The target is the Ylxp-like protein.

Target sequence: MSVGYSEVSLRIHGVDSLKGKRRVLKSIVERLRGKFNISVAEVDQHDLWQASVIGLAVVSNDRTHIRQVLDAAVRQIEGSGEVDVVAVDTEVF

Starting nanobody, numbered sequentially along its chain: EVQLVESGGGLVQPGGSLRLSCAASGRISSTNPMAWYRQAPGKGRELVAGIILNGITIYADSVKGRFTISRDNAKNTLYLQMNSLRPEDTAVYYCVAGNGGSWKPLLRAVEDSLYWGQGTLVTVSS

Predicted complex (target, then binder):
């Protein structure tokens, strides 16, 4: 079994409160969980309105599958009109 | 302040087992990432095992199937069960914790962004 882990740094547009930010993130997280077999949570920058770091993890026997799922999840986040992806850091174990 | 205190190291024969413990104090909680690193004589520090994102465990390839990491959040204690020990597992084992929720500093072993224990020596020898 291998684990892929990505930290995705986001800039969030069009929000004026932490409540607004959390609504945007909840939507992104739920869409990811609905489309992928993936663990996801905000892991840093919880108190900032316009920024977040999202952790993504995938467990599989197949390292190619892990990379494909993580890449697809990042592309779905990028395709949202609500955030910009400013950095992605990925490790596979 | 934050303190990490390892225990459970010692001398063991090949094929033997040891269980390491790391008592965390201060502001370390279930939201802080934690890991075990080791450093063999003359080698750099390497990741052994970690607990990431909501309890997902990771392992170096060299220890998969032999070592088990676990965390007791109520006791604020990290464990490493080491089975089927080999001479190449001989090292000082360090408990490591992130000071925030991000796993990036812990995965890259960025010393200034992490809390490190003092280490516990494990010797696997006949």
């Amino acid at each position: 079994m291998s684990v892929g882990y990505s930290e995705v740094s986001l800039r969030i547009h069009g929000v004026d409160s932490l409540k607004g930010k959390r609504r945007v993130l909840k939507s992104i997280v739920e869409r990811l969980r609905g489309k992928f077999n993936i663990s996801v949570a905000e892991v840093d920058q919880h108190d900032l309105w316009q920024a977040s770091v999202i952790g993504l993890a995938v467990v599989s026997n197949d390292r190619t599958h892990i990379r494909q799922v993580l890449d697809a999840a990042v592309r779905q986040i990028e395709g949202s009109g609500e955030v910009d992806v400013v950095a992605v850091d990925t490790e596979v174990f | 302040e934050v303190q990490l205190v390892e225990s459970g190291g010692g001398l063991v024969q090949p094929g033997g087992s040891l269980r390491l413990s790391c008592a965390a104090s201060g502001r370390i909680s279930s939201t802080n990432p934690m890991a075990w690193y080791r450093q063999a004589p003359g080698k750099g520090r390497e990741l052994v095992a970690g607990i990431i994102l909501n309890g997902i465990t990771i392992y170096a390839d060299s220890v998969k199937g032999r070592f088990t990491i676990s965390r007791d959040n109520a006791k604020n204690t990290l464990y490493l069960q080491m089975n089927s020990l080999r001479p190449e597992d001989t090292a000082v084992y360090y408990c490591v914790a992130g000071n925030g929720g991000s796993w990036k500093p812990l995965l890259r072993a960025v010393e200034d962004s992490l809390y490190w224990g003092q280490g516990t020596l494990v010797t696997v020898s006949s």

All structures and effects on binding described here are computed predictions and may be mistaken.

## Round 1: I56Q, G101K and L107V

Replacements I56Q, G101K and L107V give a much lower predicted affinity than the starting design, which remains the incumbent. In that design, I56 in CDR2 rests against target V3, while in CDR3 G101 grazes target V43 and L107 covers target Y5, E91 and F93. The variant cannot be placed reliably. Loss of nonpolar contact and crowding at the glycine are both plausible causes.

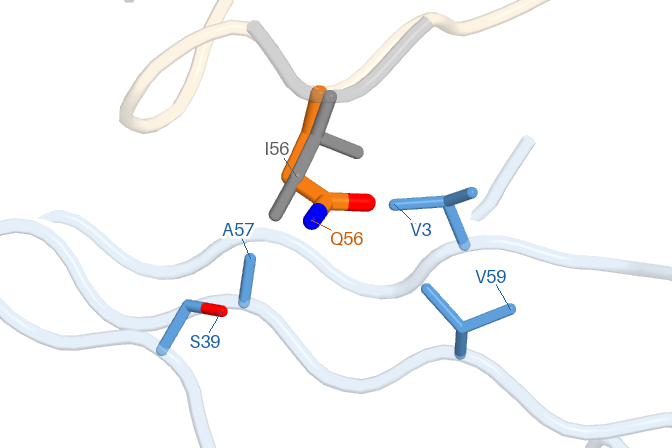
I56Q overlaid on the incumbent's pose near target V3, A57 and V59, with the old side chain gray, the new one orange and target residues blue. Throughout, dashed lines are the polar contacts of just the one model drawn; the description keeps to bonds found in a majority of the models.

## Round 2: I56V and R108N

The pair I56V and R108N is far inferior by the score. Valine shortens the side chain that meets target V3, and neutral asparagine cannot reproduce the salt bridge from CDR3 residue R108 to target D89. The lost charge may matter, but no dependable complex emerges and the two effects cannot be separated.

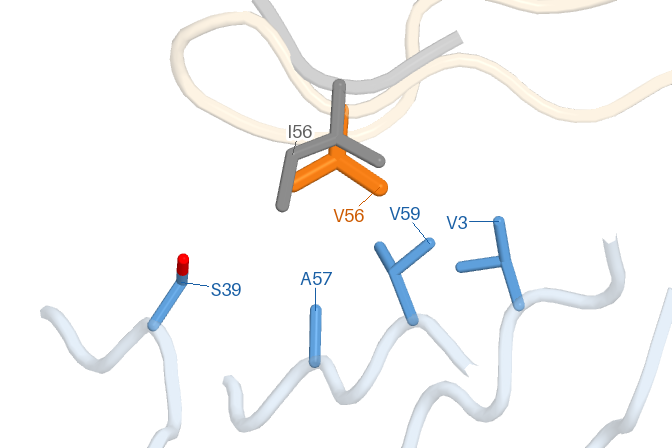
I56V superimposed on the incumbent's pose, beside target V3, A57 and V59.

## Round 3: W103V and K104R

With W103V and K104R in CDR3, predicted affinity is much higher, and this variant becomes the incumbent. Both positions keep their backbone hydrogen bonds to target E7. Valine lies against target Y5 as tryptophan did, and arginine retains lysine's packing and salt bridge with target D89. A small branched side chain apparently suffices at position 103, but these unchanged contacts do not explain the gain.

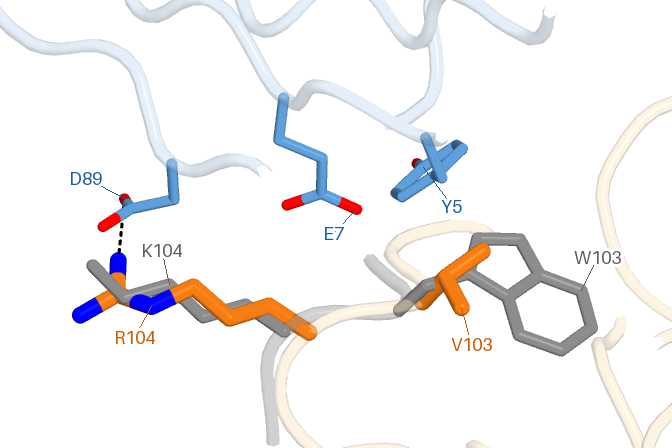
W103V and K104R with target Y5, E7 and D89.

## Round 4: L107K

On its own, L107K is inferior by the score and is dropped. The incumbent's leucine touches target E91 and F93. Lysine keeps both contacts and adds a salt bridge to E91, while binder G101 gains a backbone hydrogen bond with target V43. One interpretation is that partly burying a charge beside a phenylalanine ring costs more than the new bonds return.

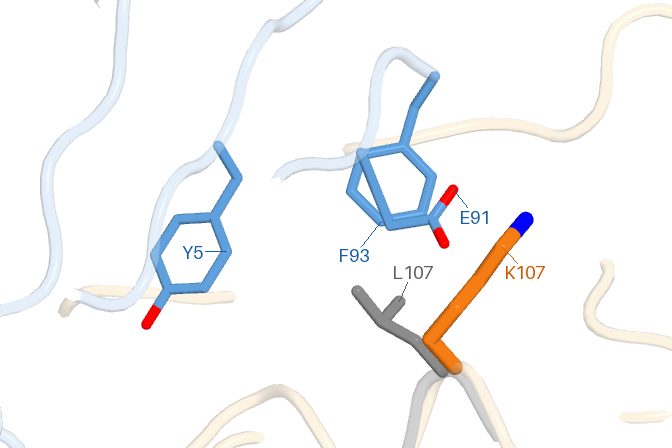
L107K among target Y5, E91 and F93.

## Round 5: L53I, I58L and R104Y

Combining L53I, I58L and R104Y makes predicted affinity much lower. In the incumbent's CDR2, L53 nestles among target Y5, S39, A41, G55 and L56, and I58 spans target V3 and F93. Exchanging leucine and isoleucine preserves size but moves the branch point, which may spoil the fit, and tyrosine at 104 cannot form a salt bridge with target D89. Without a credible pose, both explanations remain tentative.

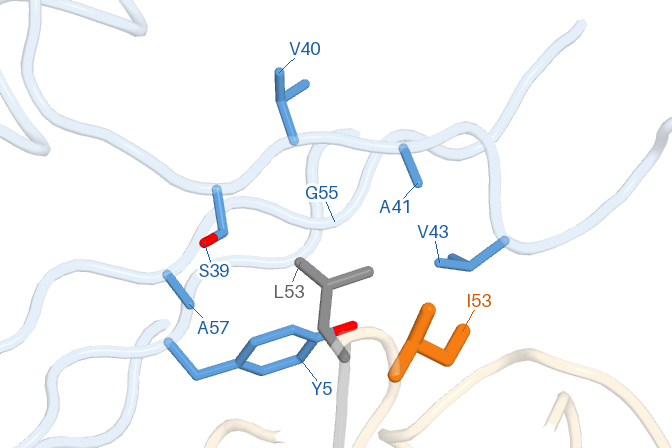
L53I laid onto the incumbent's pose, with target Y5, S39, A41 and G55.

## Round 6: I52F, N54H and L107G

The variant carrying I52F, N54H and L107G is far inferior by the score. Beforehand, CDR2 residue I52 leans on target Y5, and N54 only brushes target S39 and V40. Phenylalanine may be too bulky at 52, while glycine at 107 removes the side chain covering target E91 and F93. The variant's placement is too uncertain to tell which matters.

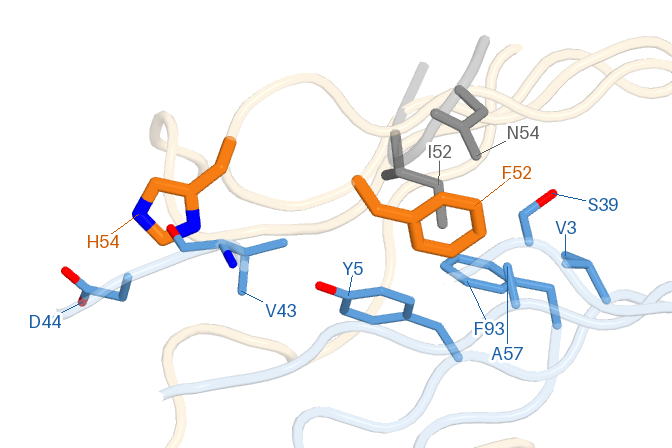
I52F and N54H with target residues including V3, Y5 and S39.

## Round 7: L53F, N54E and I58F

Predicted affinity is essentially unchanged by L53F, N54E and I58F, so the incumbent stays. F53 reaches target V40, V43 and A57 while leaving target L56, and E54 gains a salt bridge to target R33 and a hydrogen bond to target S39. Binder R104 also settles against target E7. However, F58 loses target V3, and two framework links disappear: the salt bridge from D61 to target R63 and the hydrogen bond from K64 to the backbone of target F93. Gains and losses may cancel.

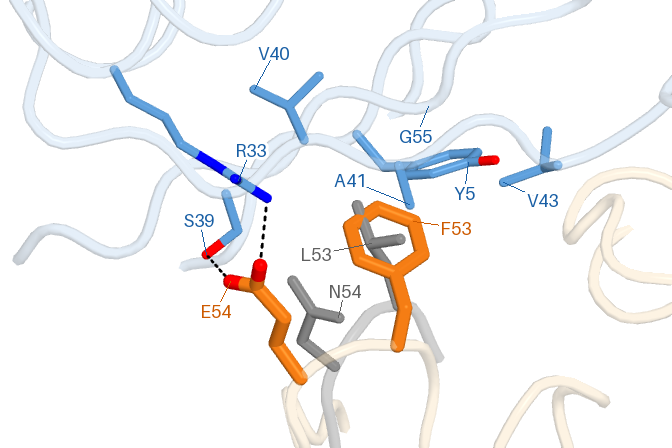
L53F and N54E near target Y5, R33, S39 and V40.

## Round 8: L107Y

The single replacement L107Y is superior by the score and is carried forward. Where leucine meets only target E91 and F93, tyrosine also reaches target Y5 and D89, forming a hydrogen bond with the latter. Elsewhere, binder L53 gains contact with target A57, and R108 bonds to the backbone of target T90. Tyrosine probably suits this mixed patch because it offers a ring to the aromatic residues and an uncharged hydroxyl to the carboxylate.

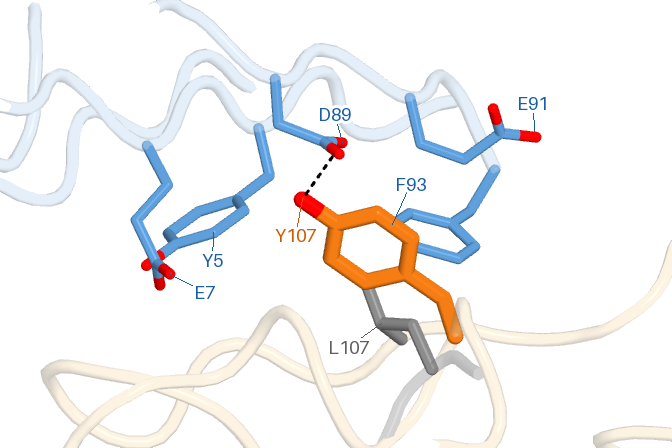
L107Y with target Y5, D89, E91 and F93.

## Round 9: L53W and I56V

Together, L53W and I56V yield a lower predicted affinity, and neither is kept. Tryptophan hydrogen-bonds to target Y5 and spreads onto target V40, A41 and V43, but leaves target A57. Valine preserves isoleucine's contacts with target V3 and V59. Meanwhile, binder Y107 loses both its packing and its hydrogen bond with target D89, suggesting that changes in CDR2 can unsettle CDR3.

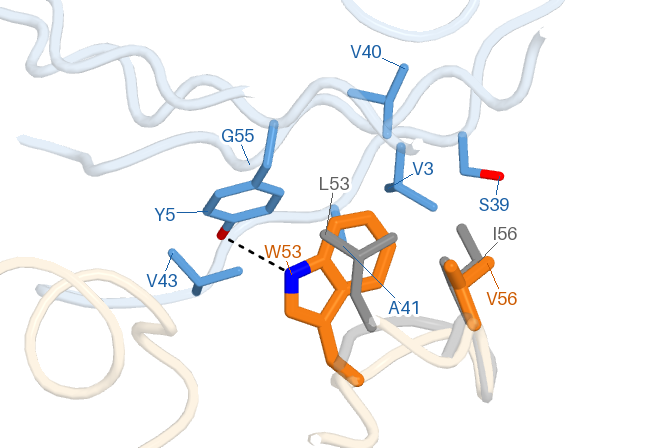
L53W and I56V beside target V3, Y5, V40 and V43.

## Round 10: T57S, G100T and R104K

The set T57S, G100T and R104K proves superior by the score and defines the next incumbent. In CDR3, G100 has no stable partner, whereas threonine sits against target D44 and hydrogen-bonds to it. Lysine at 104 gives up a backbone hydrogen bond to target E7 but forms the salt bridge with target D89 that arginine by now lacks. Binder position 57, in CDR2, only skims target V3 either way. The new bonds to acidic residues are plausible contributors, though neither is isolated.

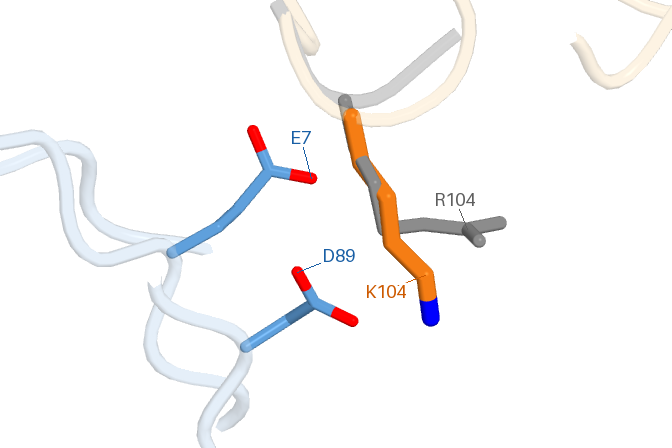
R104K with target E7 and D89.

## Round 11: R108K

R108K leaves the design about level by the score, and arginine is retained. Arginine forms salt bridges with target D89 and E91 and a hydrogen bond to the backbone of target T90. Lysine keeps only the D89 bridge, and binder T100 loses its hydrogen bond to target D44. A positive charge near D89 may therefore supply most of this position's value.

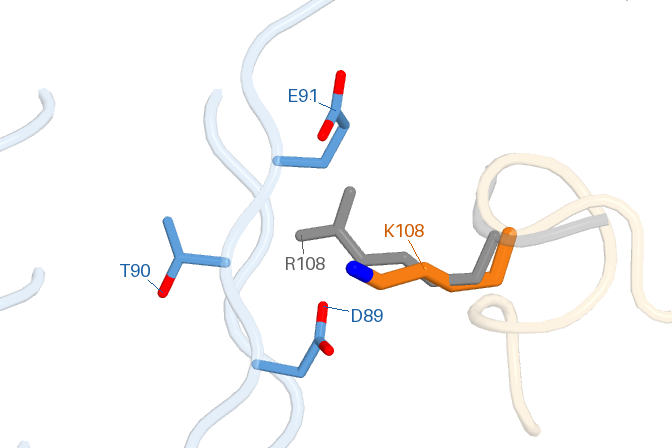
R108K alongside target D89, T90 and E91.

## Round 12: L53P, G101N and K104R

Predicted affinity is far lower after L53P, G101N and K104R. In the incumbent, L53 contacts target Y5, G55 and A57, G101 pairs backbone to backbone with target V43, and K104 bridges to target D89. The variant has no trustworthy pose. Since earlier incumbents accommodate R104, suspicion falls on proline's rigid backbone at 53 or the loss of glycine's flexibility at 101.

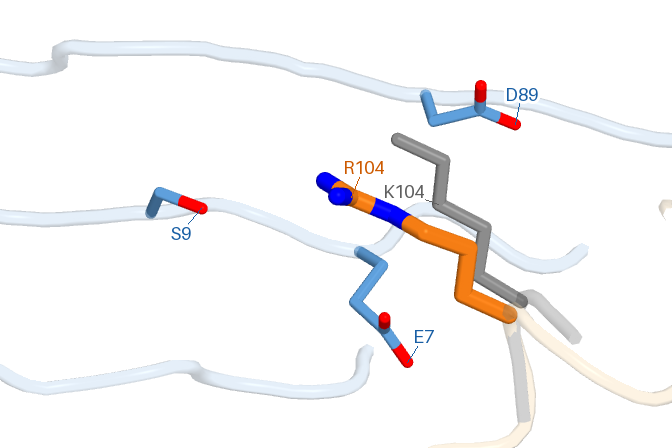
K104R overlaid on the incumbent's pose, near target E7, S9 and D89.

## Round 13: I52L and G101R

I52L with G101R is markedly inferior by the score. Leucine reshapes the side chain resting on target Y5, and arginine adds a long, charged group where the binder backbone approaches target V43. Crowding at 101 would agree with rounds 1 and 12, but the complex is poorly defined and I52L may share responsibility.

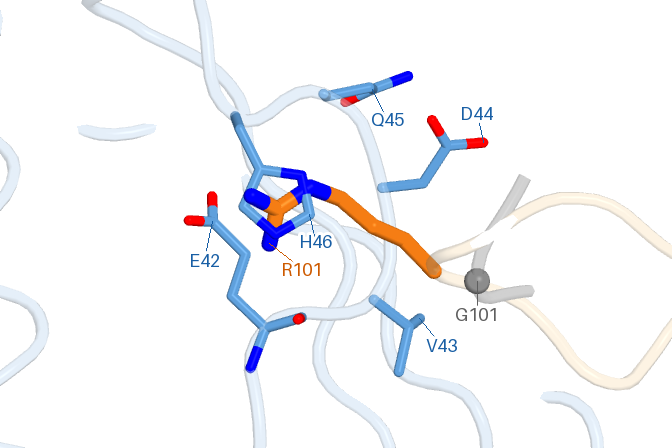
G101R placed on the incumbent's pose, beside target E42, V43 and D44.

## Round 14: I58V, S102F and Y107W

Introducing I58V, S102F and Y107W results in much lower predicted affinity. The incumbent's S102, in CDR3, hydrogen-bonds to target E7 and pairs with the backbone of target V43. The replacements remove its hydroxyl and the one Y107 offers to target D89, while shortening the side chain between target V3 and F93. Any of these could contribute, as no reliable arrangement is found.

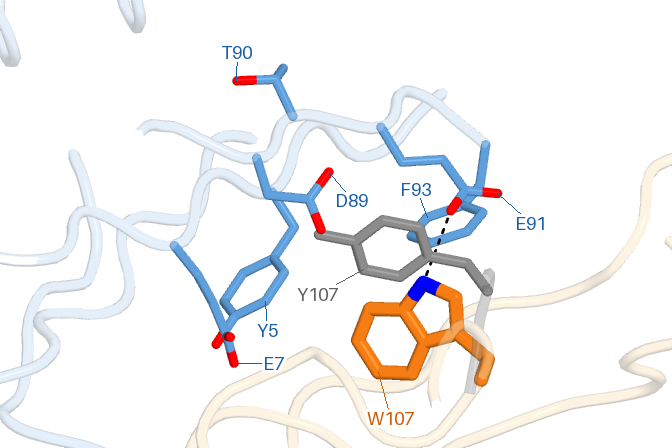
Y107W among target Y5, D89, E91 and F93.

## Round 15: I58Y, G101V and R108N

By the score, the combination of I58Y, G101V and R108N is far inferior. It puts a larger residue at the contact with target V3 and F93, adds branching beside target V43, and removes the charge that pairs with target D89 and E91. The binding mode is unresolved. R108N also appears in round 2, but in neither case alone.

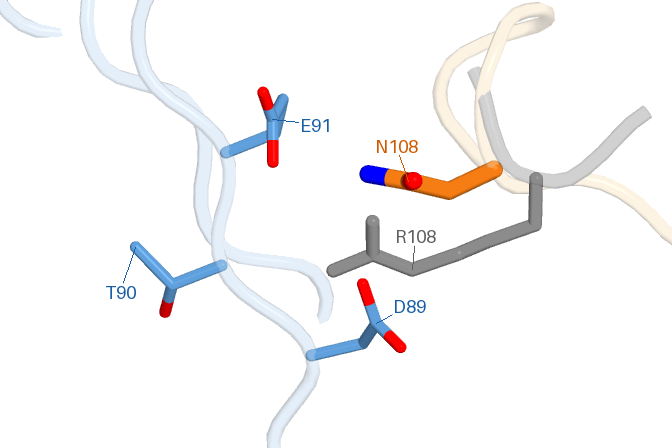
R108N superimposed on the incumbent's pose, with target D89, T90 and E91.

## Round 16: S102N, K104I and Y107L

S102N, K104I and Y107L bring a much lower predicted affinity. Binder N102 loses serine's bonds to target E7 and V43, I104 leaves target D89 for the patch around target Y5, A41 and A57, and L107 retains only target Y5. Binder T100 and G101 also release target D44 and V43. CDR3 appears to shift across the surface once several polar anchors are removed.

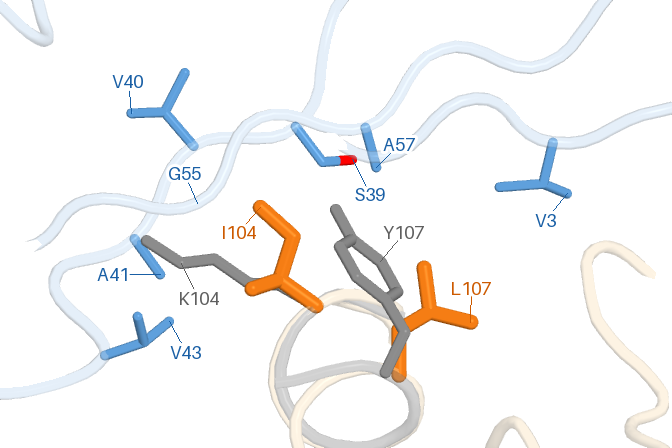
K104I and Y107L near target S39, A41 and A57, with the earlier binder laid onto the variant's pose.

## Round 17: G101L

G101L alone is inferior by the score, so glycine stays. Leucine preserves the backbone hydrogen bond with target V43 and adds packing against it, but neighbouring binder T100 loses its hydrogen bond to target D44. That bond also disappears in round 11 without evident cost, so it is an incomplete explanation. The loop may favor a conformation that glycine adopts more easily.

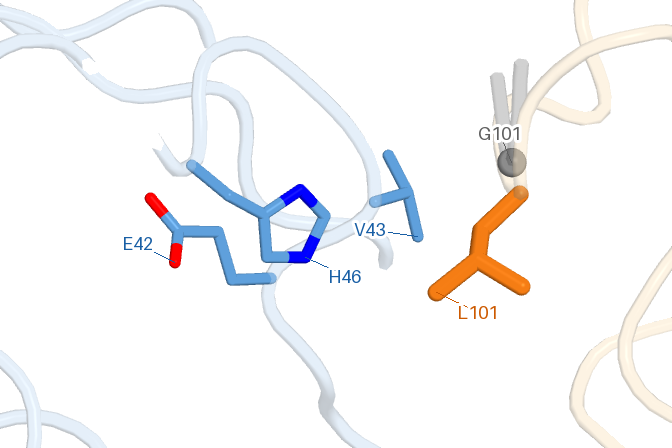
G101L beside target E42, V43 and H46.

## The resulting design and the target's preferences

The best design overall is the incumbent from round 10, whose predicted affinity is much higher than that of the start. It differs by T57S, G100T, W103V and L107Y, with position 104 back at lysine, and its interface is modelled with confidence.

Final sequence: EVQLVESGGGLVQPGGSLRLSCAASGRISSTNPMAWYRQAPGKGRELVAGIILNGISIYADSVKGRFTISRDNAKNTLYLQMNSLRPEDTAVYYCVAGNTGSVKPLYRAVEDSLYWGQGTLVTVSS

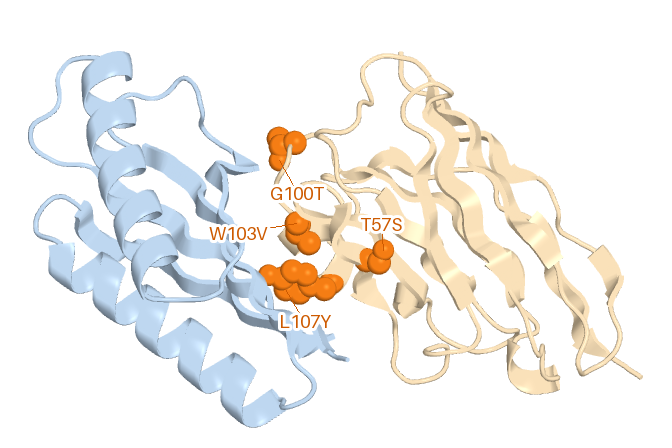
The whole final complex, with the target pale blue, the binder pale orange and side chains that differ from the start as orange spheres.

The predictions favor a CDR3 that combines polar anchors with aromatic contact. Threonine at 100 engages target D44, glycine at 101 and serine at 102 pair with the backbone of target V43, and the serine also bonds to target E7. Compact valine suffices at 103 against target Y5. Positive side chains at 104 and 108 complement target D89, with lysine and arginine both tolerated. Tyrosine at 107, spanning target Y5, D89, E91 and F93, is the only gain traced to a single replacement.

In CDR2, the favored design keeps aliphatic I52, L53, I56 and I58 over target V3, Y5, A57 and F93, supported by framework D61 and K64 at target R63 and F93. These preferences are less certain, since no CDR2 residue is varied alone and phenylalanines at 53 and 58 are tolerated in one combination.

The predictions argue against lysine at 107 and against replacing glycine at 101. More tentatively, they disfavor removing the charge at 104 or 108 or the hydroxyl at 102. Additional contacts alone do not ensure higher predicted affinity, particularly when existing ones are lost elsewhere.